# Shaping a minibinder for cellular retinoic acid-binding protein 1

A phenylalanine on a helix of cellular retinoic acid-binding protein 1, here from Parachela, offers a binder a broad aromatic surface. Beside it lies a patch of mostly aliphatic side chains, bordered by loops. This example follows a 75-residue minibinder through trial replacements at that site. Both the structures and the effects on binding come from computation, not from measurement.

Target sequence: MADITGTYKLTSSEHFDDYLKAVGVNFILRKLATTVESATVEITKNGEEYTIKTTTAVKSAEIKFKLGEPFTEHTMDGRDVETTFTLEGNLLKQVQHDIKGGFDSFSDREFNGDELITTMRCKDAVAVRKYKKE

Starting binder sequence: QLEFLSKEEIEDALFYAYNFVDDIDIDDEEVKYLKSKVYEVIKKVEDDDGDDEETLMELIDLLVELVRAIKRKKQ

Backbone model:
Amino acid sequence: MADITGTYKLTSSEHFDDYLKAVGVNFILRKLATTVESATVEITKNGEEYTIKTTTAVKSAEIKFKLGEPFTEHTMDGRDVETTFTLEGNLLKQVQHDIKGGFDSFSDREFNGDELITTMRCKDAVAVRKYKKE
Amino acid sequence: QLEFLSKEEIEDALFYAYNFVDDIDIDDEEVKYLKSKVYEVIKKVEDDDGDDEETLMELIDLLVELVRAIKRKKQ
């Protein structure tokens, strides 16, 4: 399994507004998130527990999880979902099931040396956000 | 594009905007000024029930300026 720990800073973002609209983010927050595109992702591991801390210009959030174990996540976009992470080589897969009957969403994170490519999907929306490791 | 926004969508957006601004605690004159302008425009949007697209665009522009100002102060 790849070592995914580190600090990653956003370098590009494509179709993020489409994804945010698909998951139900209000138009003001979508405009802020897509106009001031700044994000840092810090990933740490302690034993079998991973911590992902995401910091943007408008909000920060921290989640802790073990691979293959479902947990309740309150997403940065404001949903309550049941989330499971799996790690397949260098690909960290995240599945989010909306507890209140909304659409499922998916985030696949590919770690290639100093590059992180995150593909976020909901309905027909597909966003690609790239990061560089510090 | 602000076309086709429901009353509920506007109310939700104003709620988020108000809380975002209210949680900012930065002792900076530019940030304080922009906060006060955002509060003023939120009230205008509430008073017209979100019917004036120009006022909604003013709110968004002010919020963008506020976020940019905050980012400059954190660097």

At the outset, the binder's Leu2 and Leu5, in its opening loop, rest on target Phe27. From helix 1, Ala13 touches target Phe27 and Ile28, and Phe20 reaches target Val58. Helix 3 lays Ile60, Leu63, Val64 and Val67 along the patch. Every replacement is made in the binder and judged against the best design so far, which stands unless a change is carried forward.

## The two contact helices

The first trial puts glycine in place of Glu9, which grazes target Phe27, and leucine in place of Phe20, which lies against target Val58. Together they are predicted to weaken binding greatly. No reliable complex emerges. Glycine may loosen helix 1, and leucine may cover less surface than the ring, but the two effects cannot be separated.

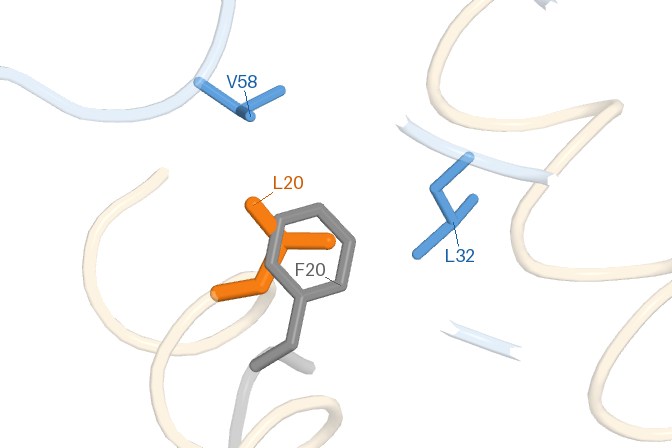
Leucine in place of binder Phe20 near target Leu32 and Val58, with the old side chain gray, the new one orange and target residues blue. In every panel, a dashed line is a polar contact in that particular model; the description keeps to bonds found in a majority of the models.

Next comes leucine in place of Ile60, a helix 3 residue that touches target Phe27 and Lys31. Predicted affinity increases, and Leu60 is carried forward. It keeps both contacts and adds target Ile28. Leucine branches one carbon farther from the backbone than isoleucine does, which probably suits both the helix and this nonpolar surface.

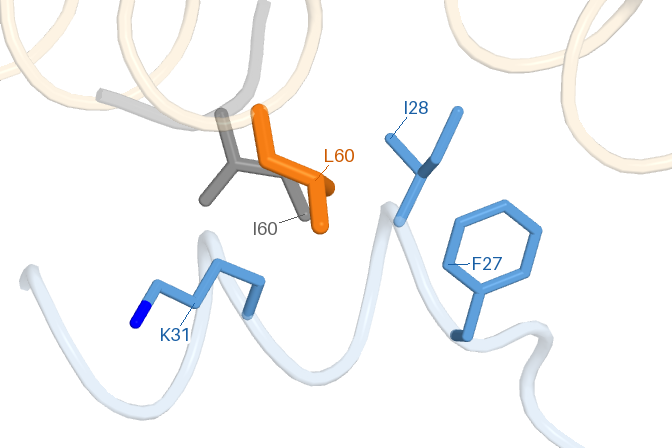
Leucine in place of binder Ile60, with target Phe27, Ile28 and Lys31.

Tyrosine in place of Phe20 adds a hydroxyl to the ring that meets target Val58. The calculation strongly disfavors it and finds no dependable binding position. The hydroxyl may lack either room or a hydrogen-bonding partner.

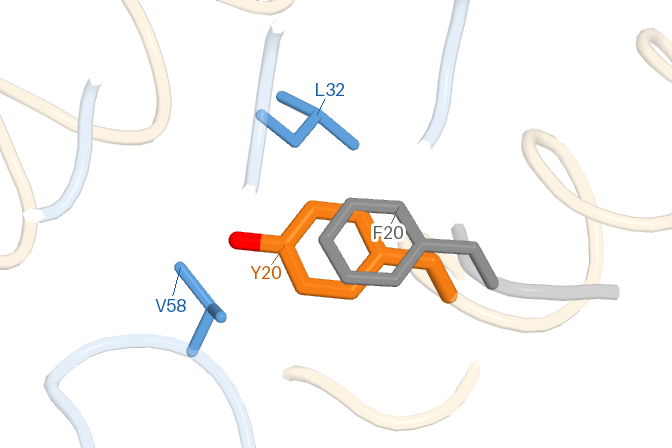
Tyrosine in place of binder Phe20, with target Leu32 and Val58.

Ala13 now sits against target Asn26, Phe27 and Ile28. With aspartate in place of Ala13, predicted affinity decreases sharply, and the arrangement of the complex becomes uncertain. Aspartate holds its charge close to the backbone, where it may be shielded from water without reaching a polar partner.

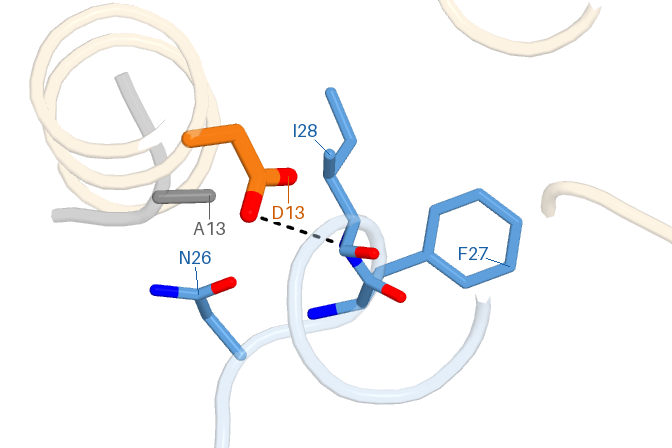
Aspartate in place of binder Ala13, with target Asn26, Phe27 and Ile28.

One turn along helix 1, Ala17 only brushes target Ile28. Phenylalanine in place of Ala17 is far inferior by the score. The binder cannot be placed with confidence, which suggests that the gap is too narrow for a ring.

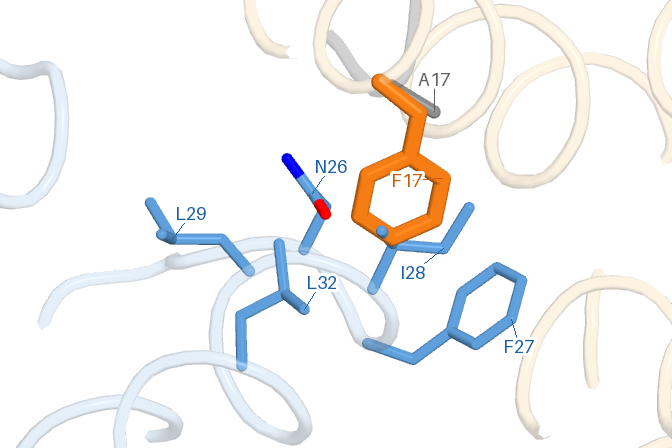
Phenylalanine in place of binder Ala17, overlaid on the earlier design's pose near target Ile28, Leu29 and Leu32.

Lys74, at the end of helix 3, makes no consistent contact with the target at this stage. Tryptophan in place of Lys74 leaves predicted affinity essentially unchanged and is not retained. The indole rests on target Ala57, binder Val67 gains target Thr35, and binder Lys71 forms hydrogen bonds to the backbone of target Thr35 and Val36. However, binder Tyr16 loses target Ile28, so gains and losses may cancel.

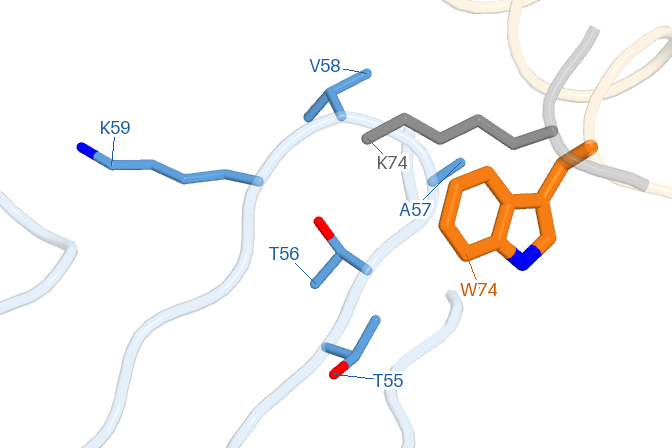
Tryptophan in place of binder Lys74, with target Thr56, Ala57 and Val58.

## Helix 1 opposite target Ile28 and Leu29

Serine in place of Ala17 alters the small side chain at the edge of target Ile28. This replacement is predicted to weaken binding. Serine touches Ile28 just as lightly, while binder Tyr16 slips off that residue. A hydroxyl is probably a poorer neighbor for this hydrocarbon surface, and serine also supports a helix less well than alanine.

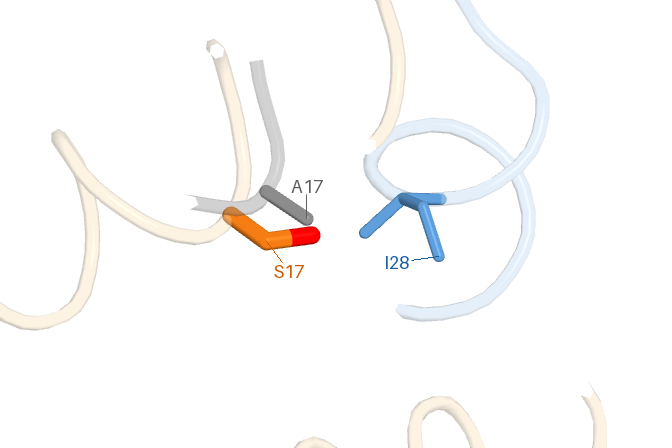
Serine in place of binder Ala17, with target Ile28.

The next trial combines lysine in place of Tyr16, which covers target Ile28 and Leu29, with glutamine in place of Lys71, which touches target Ala57. The pair is strongly disfavored by the calculation. No trustworthy complex is obtained, and since both contact helices change, neither replacement can be singled out.

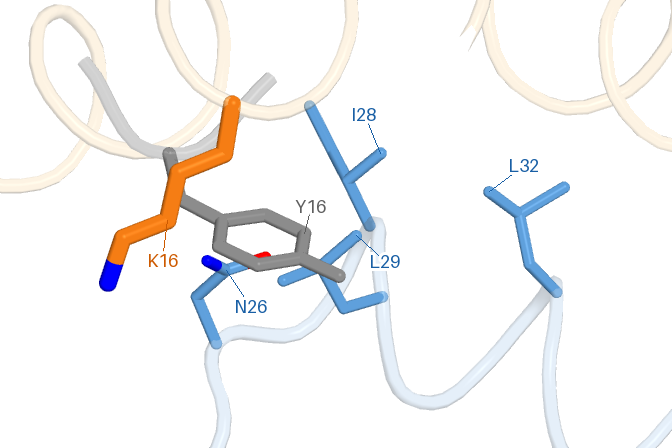
Lysine in place of binder Tyr16, with target Asn26, Ile28 and Leu29.

Aspartate in place of Tyr16 exchanges the same ring over target Ile28 and Leu29 for a short acidic side chain. The variant is superior by the score, so Asp16 joins Leu60 in the best design so far. It gives up Ile28, keeps Leu29 and forms a hydrogen bond to target Asn26. On helix 3, Val67 gains target Thr35, and Lys71 bonds to the backbone of target Thr35 and Val36. Those helix 3 contacts also appeared with Trp74 without a net benefit, so the bond to Asn26 is a plausible source of the gain.

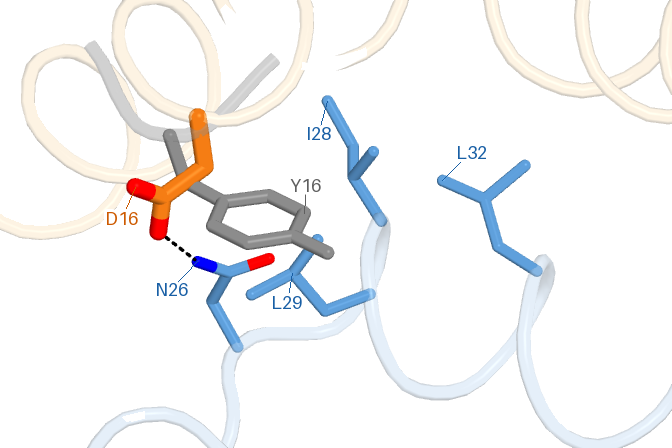
Aspartate in place of binder Tyr16, with target Asn26, Ile28 and Leu29.

## The nonpolar center

In this new setting, binder Phe20 touches target Leu32 as well as Val58. Tyrosine in place of Phe20 is tried again, and predicted affinity decreases steeply. Once more the binding position is unresolved. The same result in two backgrounds suggests that the hydroxyl itself fits poorly here.

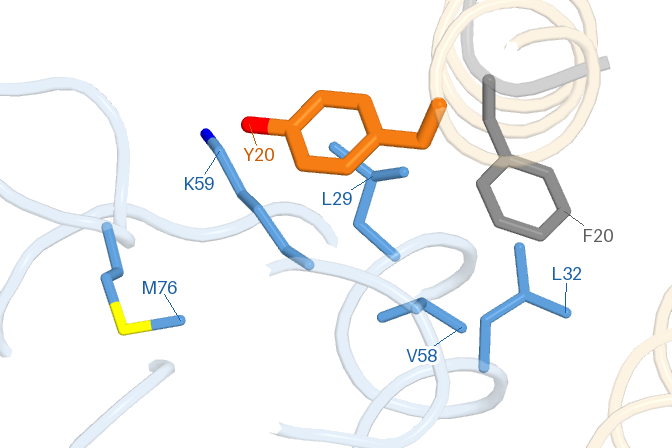
Tyrosine in place of binder Phe20, with target Leu29, Leu32 and Val58.

Aspartate in place of Phe20 removes the ring from target Leu32 and Val58 altogether. It is predicted to weaken binding severely, and no convincing complex forms. Unlike position 16, this position seems to offer a carboxylate no partner to make up for the lost packing.

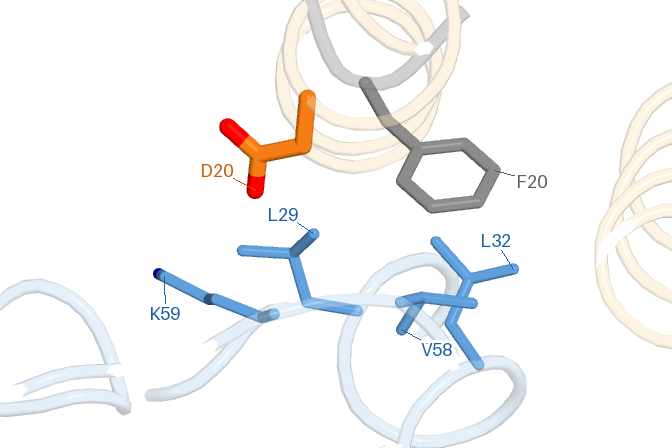
Aspartate in place of binder Phe20, overlaid on the earlier design's pose near target Leu29, Leu32 and Val58.

Binder Leu60 spans target Phe27, Ile28 and Lys31. Lysine in place of Leu60 proves far inferior by the score. It still touches Phe27 and Lys31 but loses Ile28. The effect extends to helix 1, where Ala13 loses target Phe27 and Ile28, and Ala17 also loses Ile28. A positive charge beside target Lys31, together with the loss of a branched nonpolar tip, probably unsettles the whole cluster.

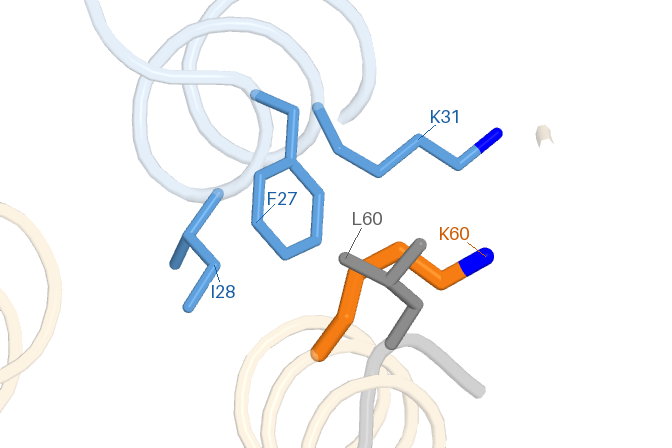
Lysine in place of binder Leu60, with target Phe27, Ile28 and Lys31.

## The margins and the face of helix 3

Tyrosine in place of Leu14 enlarges a helix 1 residue that has only a glancing contact with target Ile28. The calculation disfavors it. The tyrosine makes no lasting contact with the target. So small an interface change explains little, and the cause may lie in the binder's own packing.

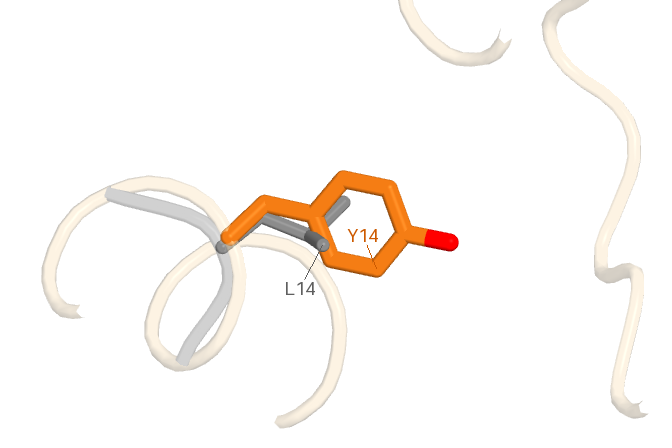
Tyrosine in place of binder Leu14, with no target residue near enough to show.

Binder Leu5 rests on target Phe27, while binder Lys74 by now lies against target Ala57 and forms a hydrogen bond to its backbone. With isoleucine in place of Leu5 and leucine in place of Lys74, predicted affinity decreases greatly. The complex is too uncertain to give contacts. Leucine's side chain cannot make that hydrogen bond, but the altered shape at position 5 could matter as well.

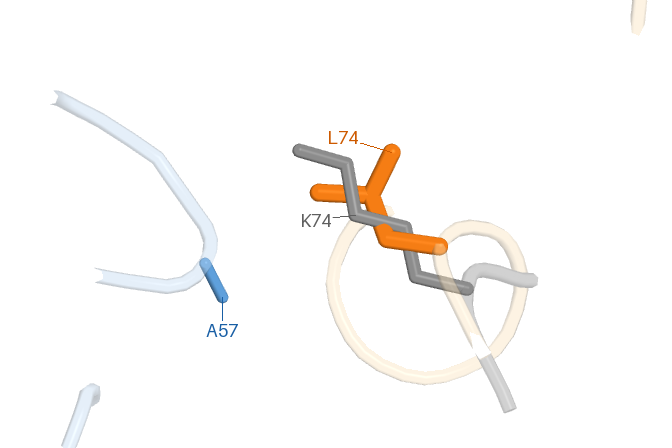
Leucine in place of binder Lys74, overlaid on the earlier design's pose near target Ala57.

Leucine in place of Val67 lengthens the helix 3 side chain that meets target Thr35 and Val36. The result is inferior by the score. Leucine keeps Val36 and trades Thr35 for target Leu32. Farther along, binder Ile70 loses target Val58, and binder Lys71 loses its bonds to the backbone of target Thr35 and Val36. The extra bulk probably holds this end of the helix away from the target.

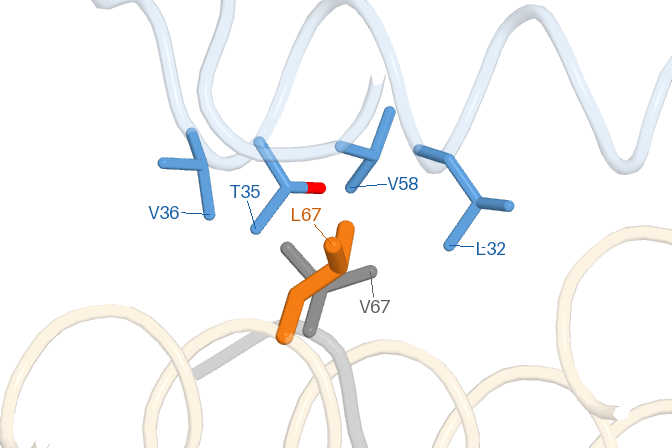
Leucine in place of binder Val67, with target Leu32, Thr35, Val36 and Val58.

## Around target Phe27 and Ile28

Another trial pairs glutamate in place of Ala13, which contacts target Asn26, Phe27 and Ile28, with lysine in place of Arg68, which skims target Thr35. The combination is predicted to strengthen binding, and both replacements are carried forward. Glu13 keeps all three contacts and adds hydrogen bonds to the backbone of Phe27 and Ile28, while Lys68 remains marginal. Binder Phe20 gains target Leu29, and binder Leu59 gains target Ile28. In exchange, binder Leu5, Ala17 and Val64 lose target Phe27, Ile28 and Lys31, respectively.

One carbon longer than aspartate, glutamate may reach the free backbone NH groups at the start of the target helix. That would explain the contrast with Asp13, but the backgrounds differ, and no trial separates Glu13 from Lys68.

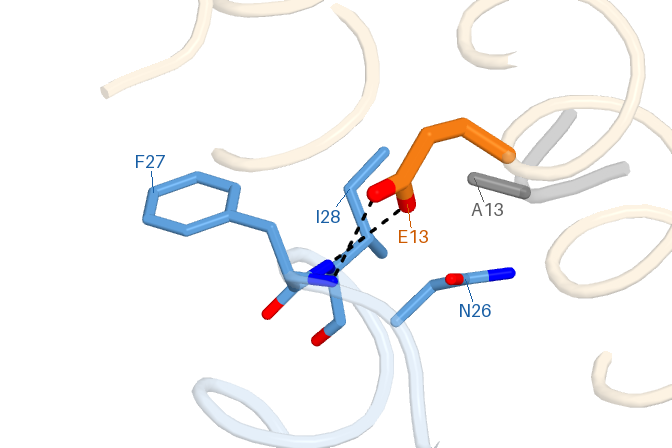
Glutamate in place of binder Ala13, with target Asn26, Phe27 and Ile28.

Isoleucine in place of Leu2, which lies on target Phe27, is then combined with tryptophan in place of Phe20, which now touches target Leu29, Leu32 and Val58. The calculation heavily disfavors the pair and yields no reliable complex. The larger indole may crowd its three neighbors, although position 2 could share the responsibility.

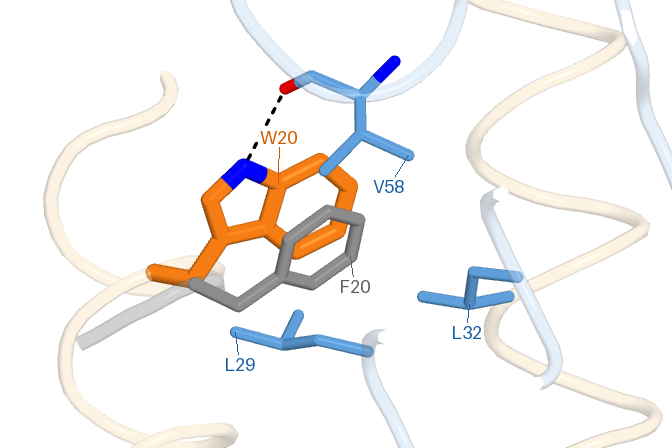
Tryptophan in place of binder Phe20, with target Leu29, Leu32 and Val58.

Serine in place of Ala17 is revisited now that the alanine has no regular contact with the target. Predicted affinity decreases by a wide margin. Serine brushes target Ile28 and Leu29, and helix 3 shifts its contacts. Binder Leu60, Val64 and Val67 all gain target Leu32, but Leu60 loses target Phe27, Val67 loses target Thr35, and Lys71 loses its bond to the Thr35 backbone. A small polar group near the nonpolar patch seems able to disturb the seating of the other helix.

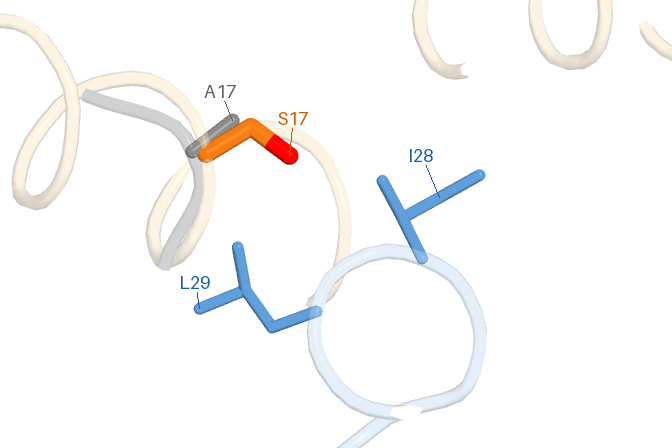
Serine in place of binder Ala17, with target Ile28 and Leu29.

## The resulting interface

The best design overall carries Glu13, Asp16, Leu60 and Lys68. It is far superior to the starting binder by the score, and its interface is predicted with confidence.

Final binder sequence: QLEFLSKEEIEDELFDAYNFVDDIDIDDEEVKYLKSKVYEVIKKVEDDDGDDEETLMELLDLLVELVKAIKRKKQ

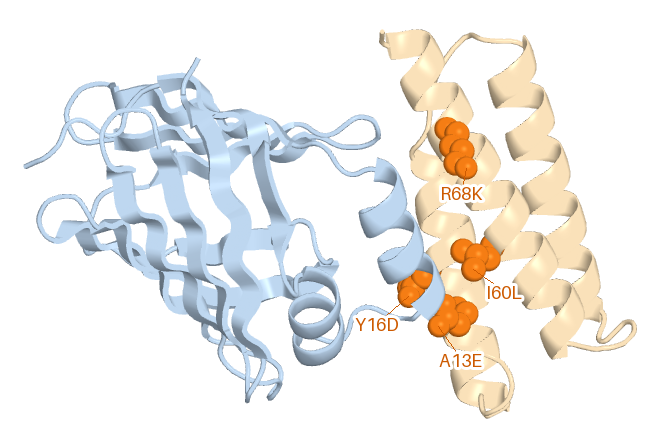
The whole final complex, with the target pale blue, the binder pale orange and the side chains that differ from the start as orange spheres.

The predictions favor a closely fitted nonpolar center. Binder Phe20 covers target Leu29, Leu32 and Val58, and Leu60 covers target Phe27, Ile28 and Lys31. A compact valine at position 67 meets target Thr35, Val36 and Val58. Binder Leu2, Leu59, Leu63 and Ile70 complete the packing on target Phe27, Ile28, Leu32 and Val58, respectively.

Around this center, the modelled interface uses polar side chains that can reach specific partners. On helix 1, Asp16 bonds to target Asn26, and Glu13, favored together with Lys68, bonds to the backbone of target Phe27 and Ile28. On helix 3, Lys71 bonds to the backbone of target Thr35 and forms a salt bridge with target Glu37, while Lys74 bonds to the backbone of target Ala57, though tryptophan scored about as well there in an earlier design.

The calculations argue against a hydroxyl or an acid at binder position 20, lysine at 60, the short aspartate at 13, and extra bulk at 14 or 67. At position 17 they prefer alanine to both a ring and a hydroxyl, even though it scarcely meets the target.